# Substitutions in a nanobody designed against a colicin immunity protein

The target was a colicin immunity protein from Enterobacterales.

Target sequence: MSIYLKDYIDSFIEKKITADEFADSYMSKWKCERDGNLLEKDEDHLSELLSSTFCLADMYNPDDDREEYELNEDQLRDGINKLVLDYLTKK

Starting nanobody, numbered sequentially along the chain: QVQLVESGGGLVRPGGSLRLSCAASGSISDNARRGWYRQAPGKQRELVARILSYIRTNYADSVKGRFTISRDNAKNAVYLQMNSLKPEDTAVYYCNARERFGGRAEYWGQGTQVTVSS

Predicted complex (target, then binder):
Amino acid sequence: MSIYLKDYIDSFIEKKITADEFADSYMSKWKCERDGNLLEKDEDHLSELLSSTFCLADMYNPDDDREEYELNEDQLRDGINKLVLDYLTKK
Amino acid sequence: QVQLVESGGGLVRPGGSLRLSCAASGSISDNARRGWYRQAPGKQRELVARILSYIRTNYADSVKGRFTISRDNAKNAVYLQMNSLKPEDTAVYYCNARERFGGRAEYWGQGTQVTVSS
Repeated sequence: MSIYLKDYIDSFIEKKITADEFADSYMSKWKCERDGNLLEKDEDHLSELLSSTFCLADMYNPDDDREEYELNEDQLRDGINKLVLDYLTKK
Repeated sequence: QVQLVESGGGLVRPGGSLRLSCAASGSISDNARRGWYRQAPGKQRELVARILSYIRTNYADSVKGRFTISRDNAKNAVYLQMNSLKPEDTAVYYCNARERFGGRAEYWGQGTQVTVSS
């Protein structure tokens, strides 16, 4: 897998792409790699980061009709930052 | 460019079941919100069931446990299974799709009548 998915996460964290672009494109890229059987080649803690990020992206809502479980842009970035930090500290 | 077409409505006795289908022509994102709304005579349109995301759905309290929404992205279709129907479920049922990102386009079907009567 998925140096490309990890690079995409890093781009969002570094504010090089918008939250809308990230959420839409990340979920599409993740599903494409899943369907191509590329995700099963990732080591466990990378796989956990990438799958957990999919779940956060799926909870992102840019609009003001957000439900309690949904995330605005800052909450999305904060959640992904925590996942990345957890990934970097796990071995 | 996207057209939504409902089917499966009709007349049914109380306690019966119906299954509504919503077929879409054209491109709708897999992550789009898809739902069913209904409008009874003299009332405002109300949410019945909605797929909010890949993992989240929402139901009106009045239909929980009786209605089930489902999605088949390969067929670009959404379904509403309606069980234990009551006279108060009588309404025109509308299929809805709303893109989550980008221009956030929204589409409505023309509606299908559901009548629950003795």

Everything said here about structures and binding was computed rather than measured.

## 1. Arg56→Lys and Arg100→Ser

Arg56→Lys in CDR2 with Arg100→Ser in CDR3 ranked far below the starting design. Arg56 had rested against target Tyr69, while Arg100 had formed a salt bridge with target Asp58 and hydrogen bonds to the backbone of Asp58 and Tyr60. The variant could not be placed reliably. Serine lacks arginine's reach and charge, a plausible cause, though the substitutions were not separated.

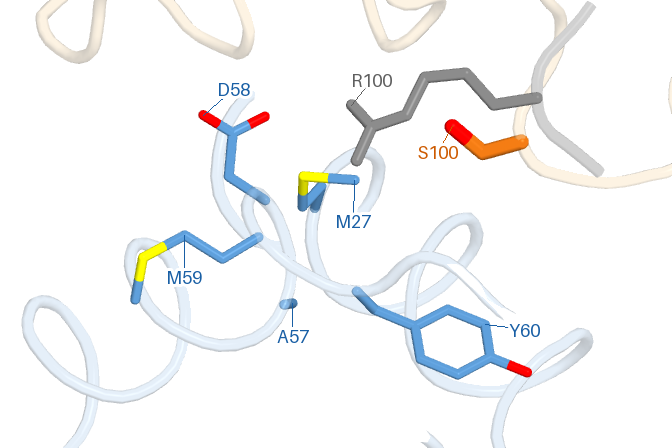
Arg100→Ser near target Asp58 and Tyr60, with the old side chain gray, the new one orange and target residues blue. The close-ups each come from a single predicted structure, whose polar contacts are dashed; only those that persist from model to model count as bonds in the text.

## 2. Arg56→Met and Phe101→Val

Combining Arg56→Met with Phe101→Val in CDR3 was predicted to weaken binding, and the running best remained the starting design. Phe101 had covered target Ala23, Asp24, Met27, Tyr60 and Pro62, where a helix meets a loop. No dependable binding mode emerged. Valine may be too small for that patch, although methionine could also have contributed.

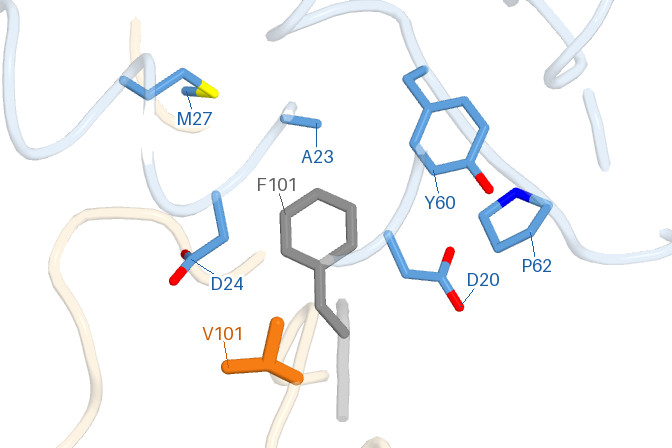
Phe101→Val beside target Ala23, Met27, Tyr60 and Pro62.

## 3. Asn31→Tyr and Phe101→Arg

Asn31→Tyr in CDR1, paired with Phe101→Arg, was inferior by the score. Binder Asn31 had hydrogen-bonded to target Asp24, at the edge of the patch under Phe101. The variant's placement was uncertain, but a bulky ring replacing the amide, or a charge on that largely nonpolar patch, could each have been unfavorable.

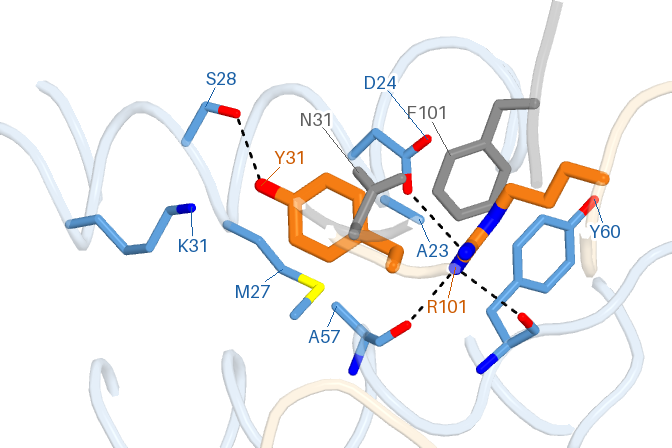
Phe101→Arg and Asn31→Tyr near target Asp24, Met27 and Tyr60.

## 4. Arg33→Lys and Arg56→Tyr

Arg33→Lys in CDR1 with Arg56→Tyr was predicted to be advantageous and became the running best. Arg33 had formed salt bridges with target Asp65 and Glu70; lysine paired with Asp63 and Asp65 and hydrogen-bonded to Asn61. Tyr56 lay against target Asp58 and Met59 instead of Tyr69. Binder Arg50 also picked up Asp65 and Glu70, and Leu52 met Met59. The acidic loop thus stayed paired while nonpolar contact grew, which may explain the joint gain.

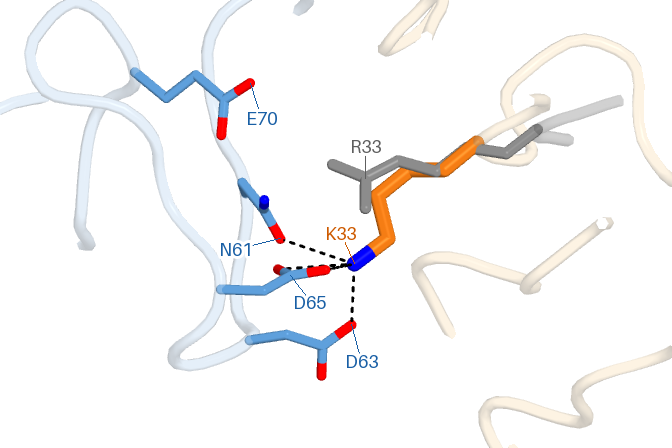
Arg33→Lys among target Asn61, Asp63, Asp65 and Glu70.

## 5. Ile55→Leu and Arg98→Lys

Ile55→Leu in CDR2 and Arg98→Lys in CDR3 were predicted to be tolerated, ranking about level with the running best, which was retained. Ile55 had made a backbone hydrogen bond to target Asp58, a residue that leucine only grazed. Lysine kept Arg98's salt bridge to target Asp63, suggesting that either cation could serve there.

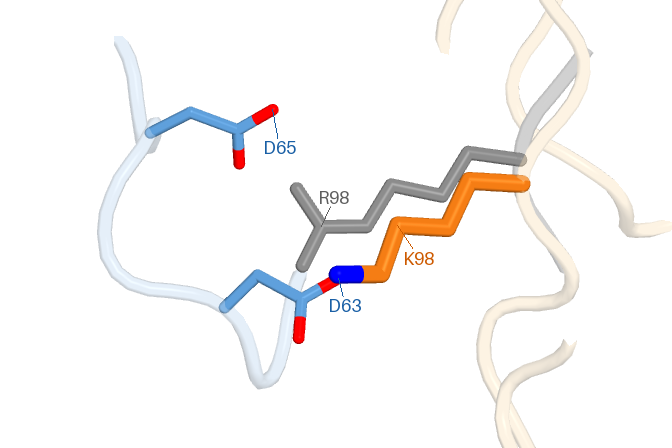
Arg98→Lys near target Asp63 and Asp65.

## 6. Phe101→Tyr and Arg104→Leu

Two CDR3 substitutions, Phe101→Tyr and Arg104→Leu, were predicted to be severely damaging. Phe101 had lain across target Asp20, Ala23, Asp24, Met27 and Tyr60, while Arg104 had bridged Asp20 and Asp63 and touched Pro62. The complex was no longer modelled convincingly. Leucine cannot form those salt bridges, and tyrosine's hydroxyl may have fitted poorly.

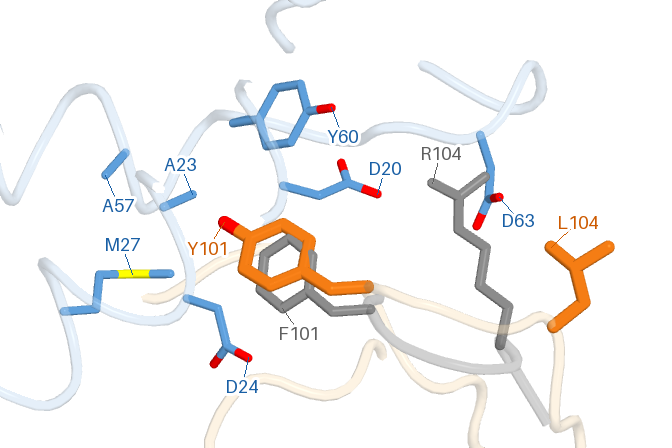
Phe101→Tyr and Arg104→Leu, laid onto the earlier design's pose, near target Asp20, Met27, Tyr60 and Asp63.

## 7. Tyr56→Arg and Phe101→Tyr

Tyr56→Arg together with Phe101→Tyr ranked far lower than the running best, again without a trustworthy placement. The pair removed the ring lying on target Asp58 and Met59 and added a hydroxyl to the ring over Met27 and Tyr60. Arg56 had been compatible with a defined interface at the start, so suspicion fell partly on Tyr101.

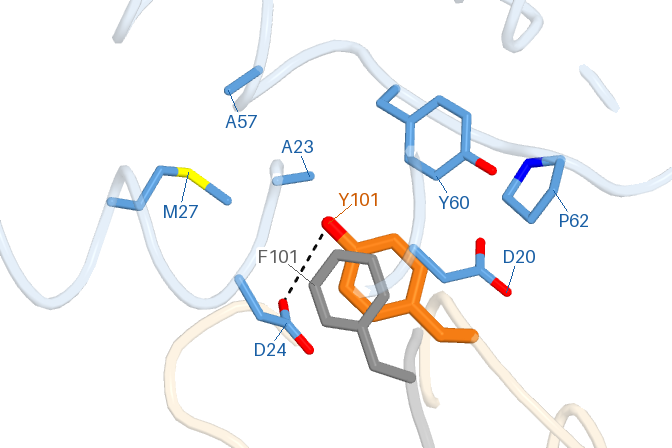
Phe101→Tyr beside target Ala23, Asp24, Met27 and Tyr60.

## 8. Arg50→Asn and Ser53→Gly

In CDR2, Arg50→Asn with Ser53→Gly was predicted to strengthen binding greatly and became the running best. Asn50 hydrogen-bonded to target Glu67, replacing arginine's salt bridges to Asp65 and Glu70. Gly53 gave up serine's hydrogen bond to target Asp58. Binder Lys33 left Asn61 and Asp63 and gained Glu70, while Arg98 gained Asp65. Removing Arg50 may have eased crowding among positive charges, and glycine may have relaxed the CDR2 turn; neither was tested alone.

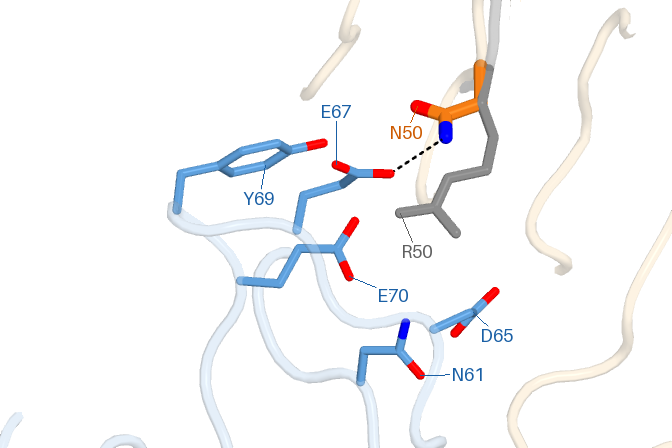
Arg50→Asn near target Asp65, Glu67 and Glu70.

## 9. Tyr54→Arg and Tyr56→Trp

The CDR2 pair Tyr54→Arg and Tyr56→Trp was far inferior by the score. Binder Tyr54 had nestled against target Met27, Lys31, Phe54 and Asp58, with a backbone hydrogen bond to Asp58; arginine merely brushed Asp58. Trp56 kept Tyr56's contacts with target Asp58, Met59 and Tyr69 but lost Cys55. Binder Ile55 also lost its hold on the target, so CDR2 appeared to have loosened from the helices.

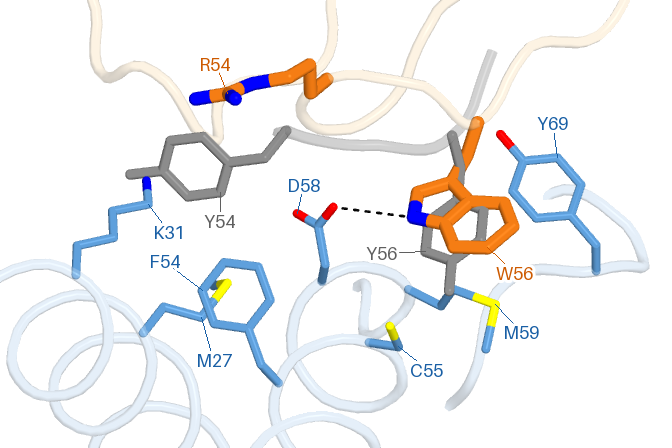
Tyr56→Trp and Tyr54→Arg near target Met27, Phe54, Asp58 and Met59.

## 10. Asn31→Ser and Tyr56→Gly

Predicted binding weakened with Asn31→Ser and Tyr56→Gly. The shorter serine lost the hydrogen bond to target Asp24. Tyr56 had hydrogen-bonded to the backbone of target Cys55 and covered Cys55, Asp58, Met59 and Tyr69; glycine offered only a backbone hydrogen bond to Tyr69. Binder Tyr54 and Ile55 lost contacts too, suggesting that the ring had helped seat its neighbors.

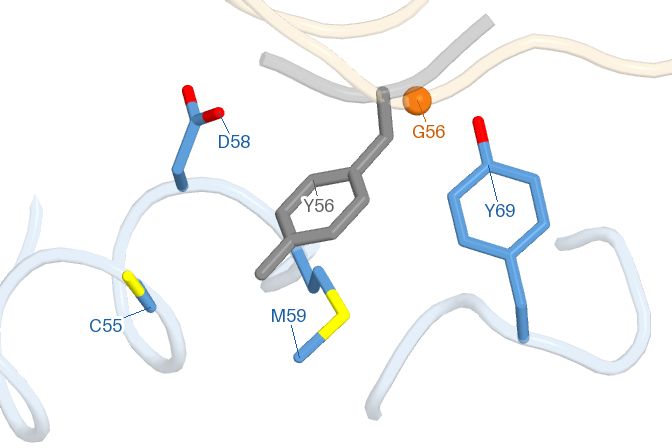
Tyr56→Gly beside target Cys55, Asp58, Met59 and Tyr69.

## 11. Ala32→Ser and Asn58→Leu

Ala32→Ser in CDR1 with Asn58→Leu in CDR2 ranked higher and became the running best. Neither alanine nor serine engaged the target consistently. Binder Asn58 had only skimmed target Glu67 and Tyr69, whereas leucine settled against Glu67, presumably along its aliphatic stem. That was the visible gain, although an indirect effect of Ser32 remained possible.

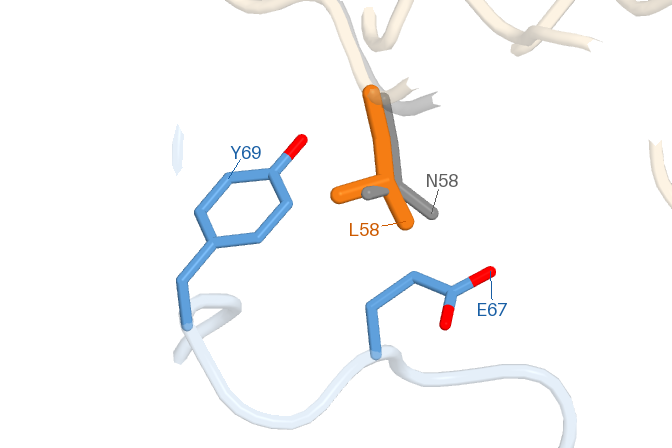
Asn58→Leu near target Glu67 and Tyr69.

## 12. Asn50→Tyr and Tyr56→Ile

Asn50→Tyr plus Tyr56→Ile was predicted to be damaging. Tyr50 traded the hydrogen bond to target Glu67 for contact with that residue and a hydrogen bond to Glu70. Ile56 touched target Met59 and Glu70 but left Cys55, Asp58 and Tyr69. Binder Lys33 lost its Glu70 salt bridge, perhaps displaced by the new ring.

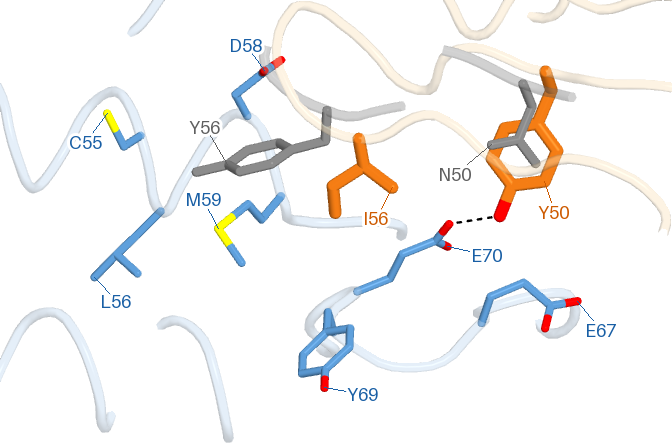
Tyr56→Ile and Asn50→Tyr near target Met59, Glu67 and Glu70.

## 13. Ile55→Leu and Arg98→Lys

On this later background, Ile55→Leu with Arg98→Lys left the ranking essentially unchanged and was not adopted. Leucine reproduced isoleucine's contacts with target Phe54, Cys55 and Asp58, including the backbone hydrogen bond. Lysine preserved the salt bridges to target Asp63 and Asp65. Similar chemistry apparently sufficed at both positions.

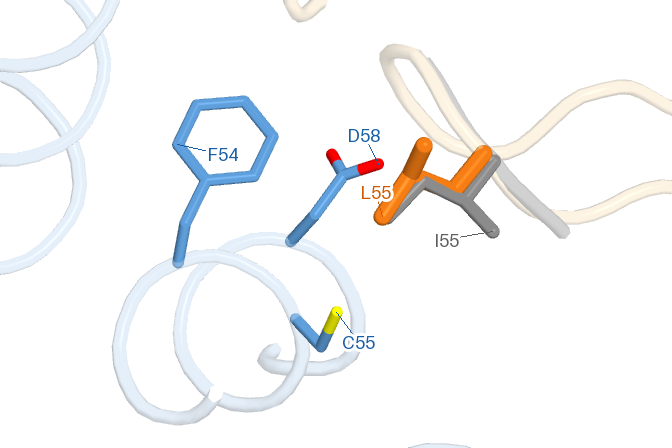
Ile55→Leu beside target Phe54, Cys55 and Asp58.

## 14. Tyr56→Asn and Arg98→Gly

Tyr56→Asn combined with Arg98→Gly was predicted to weaken binding sharply, and no reliable complex emerged. The pair removed both the ring spanning target Cys55 to Tyr69 and the cation serving Asp63 and Asp65. Losing both anchors was probably too much, though their shares were unresolved.

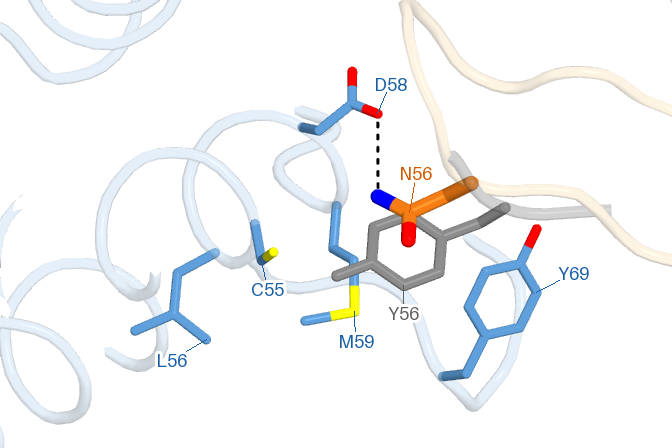
Tyr56→Asn near target Cys55, Asp58, Met59 and Tyr69.

## 15. Arg98→Lys and Ala105→Glu

Arg98→Lys and Ala105→Glu, both in CDR3, were predicted to be tolerated, and the running best stood. Lys98 kept the salt bridge to target Asp63, but both it and binder Lys33 lost theirs to Asp65. Position 105 made no lasting contact before or after. The contacts did not explain why those losses cost so little.

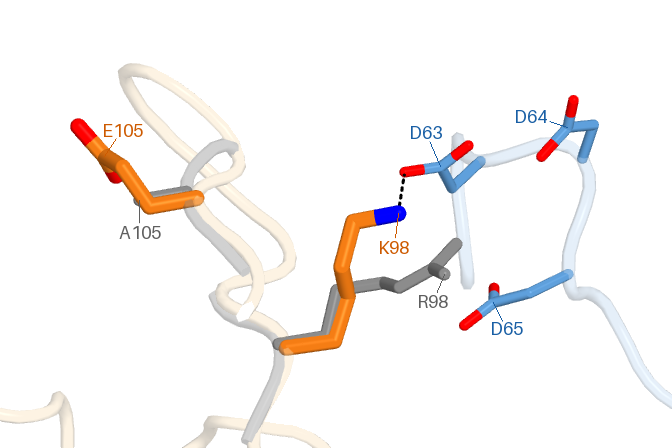
Arg98→Lys and Ala105→Glu near target Asp63, Asp64 and Asp65.

## 16. Lys33→Arg and Tyr56→Arg

Restoring two starting residues through Lys33→Arg and Tyr56→Arg gave a far lower rank. Arg33 kept the salt bridges to target Asp65 and Glu70 but lacked lysine's hydrogen bond to the Asp65 backbone. Arg56 reached target Met59 and Tyr69 but not Cys55 or Asp58. Binder Asn50 and Leu52 also lost contacts, suggesting that charge alone could not replace the earlier fit.

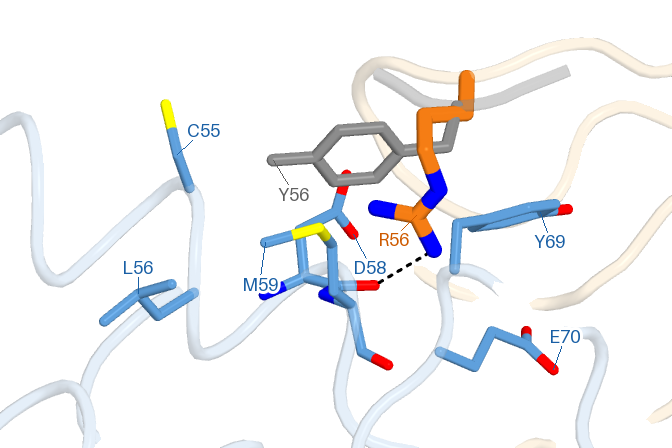
Tyr56→Arg beside target Cys55, Asp58, Met59 and Tyr69.

## 17. Tyr56→Asn and Phe101→Tyr

Tyr56→Asn with Phe101→Tyr was far inferior to the running best by the score. Asn56 hydrogen-bonded to target Asp58 and the Cys55 backbone and touched Met59, but covered less than the ring had. Tyr101 hydrogen-bonded to target Asp24, abandoning Asp20, Ala23, Met27, Tyr60 and Pro62. Binder Asp30 and Lys33 each lost a salt bridge. New hydrogen bonds apparently did not repay the lost aromatic packing.

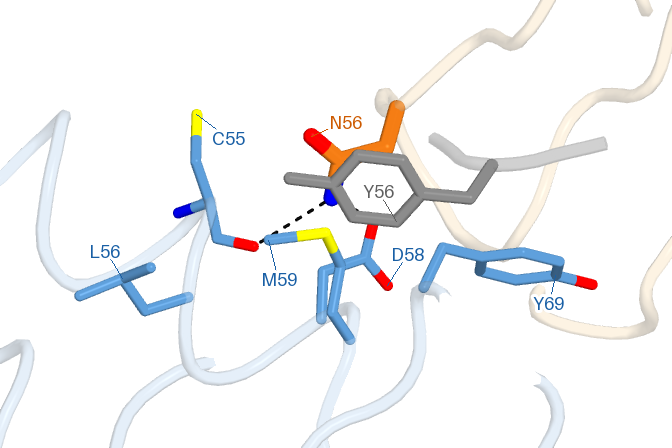
Tyr56→Asn among target Cys55, Asp58, Met59 and Tyr69.

## The final design and the target's preferences

The best design came from step 11 and carried Ala32→Ser, Arg33→Lys, Arg50→Asn, Ser53→Gly, Arg56→Tyr and Asn58→Leu. It ranked far above the start, with a confidently predicted interface.

Final sequence: QVQLVESGGGLVRPGGSLRLSCAASGSISDNSKRGWYRQAPGKQRELVANILGYIYTLYADSVKGRFTISRDNAKNAVYLQMNSLKPEDTAVYYCNARERFGGRAEYWGQGTQVTVSS

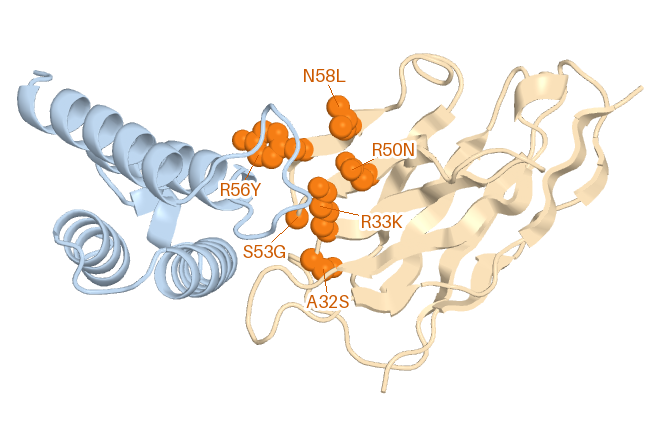
The final complex, with the target pale blue, the binder pale orange and side chains differing from the start as orange spheres.

The predictions favored aromatic rings on the target's helices and the adjoining loop: binder Tyr54 against Met27 and Phe54, Tyr56 across Cys55, Met59 and Tyr69, and Phe101 over Ala23, Met27, Tyr60 and Pro62. Aliphatic side chains at binder positions 52, 55 and 58 completed the packing, with isoleucine or leucine serving at 55.

They also favored well-placed cations facing the target's carboxylates: binder Lys33 at Asp65 and Glu70, arginine or lysine at position 98 near Asp63, Arg100 at Asp58 and Arg104 at Asp20. Binder Asp30, Asn31 and Asn50 supplied polar contacts to target Lys31, Asp24 and Glu67. More positive charge was not automatically better, since Asn50 with Gly53 outranked Arg50 with Ser53.

The changes to avoid, by these predictions, were replacing Tyr54, Tyr56 or Phe101, even with another aromatic at the latter two, and removing the charge at 98, 100 or 104. Because every step changed two residues, each single-position preference remained an inference.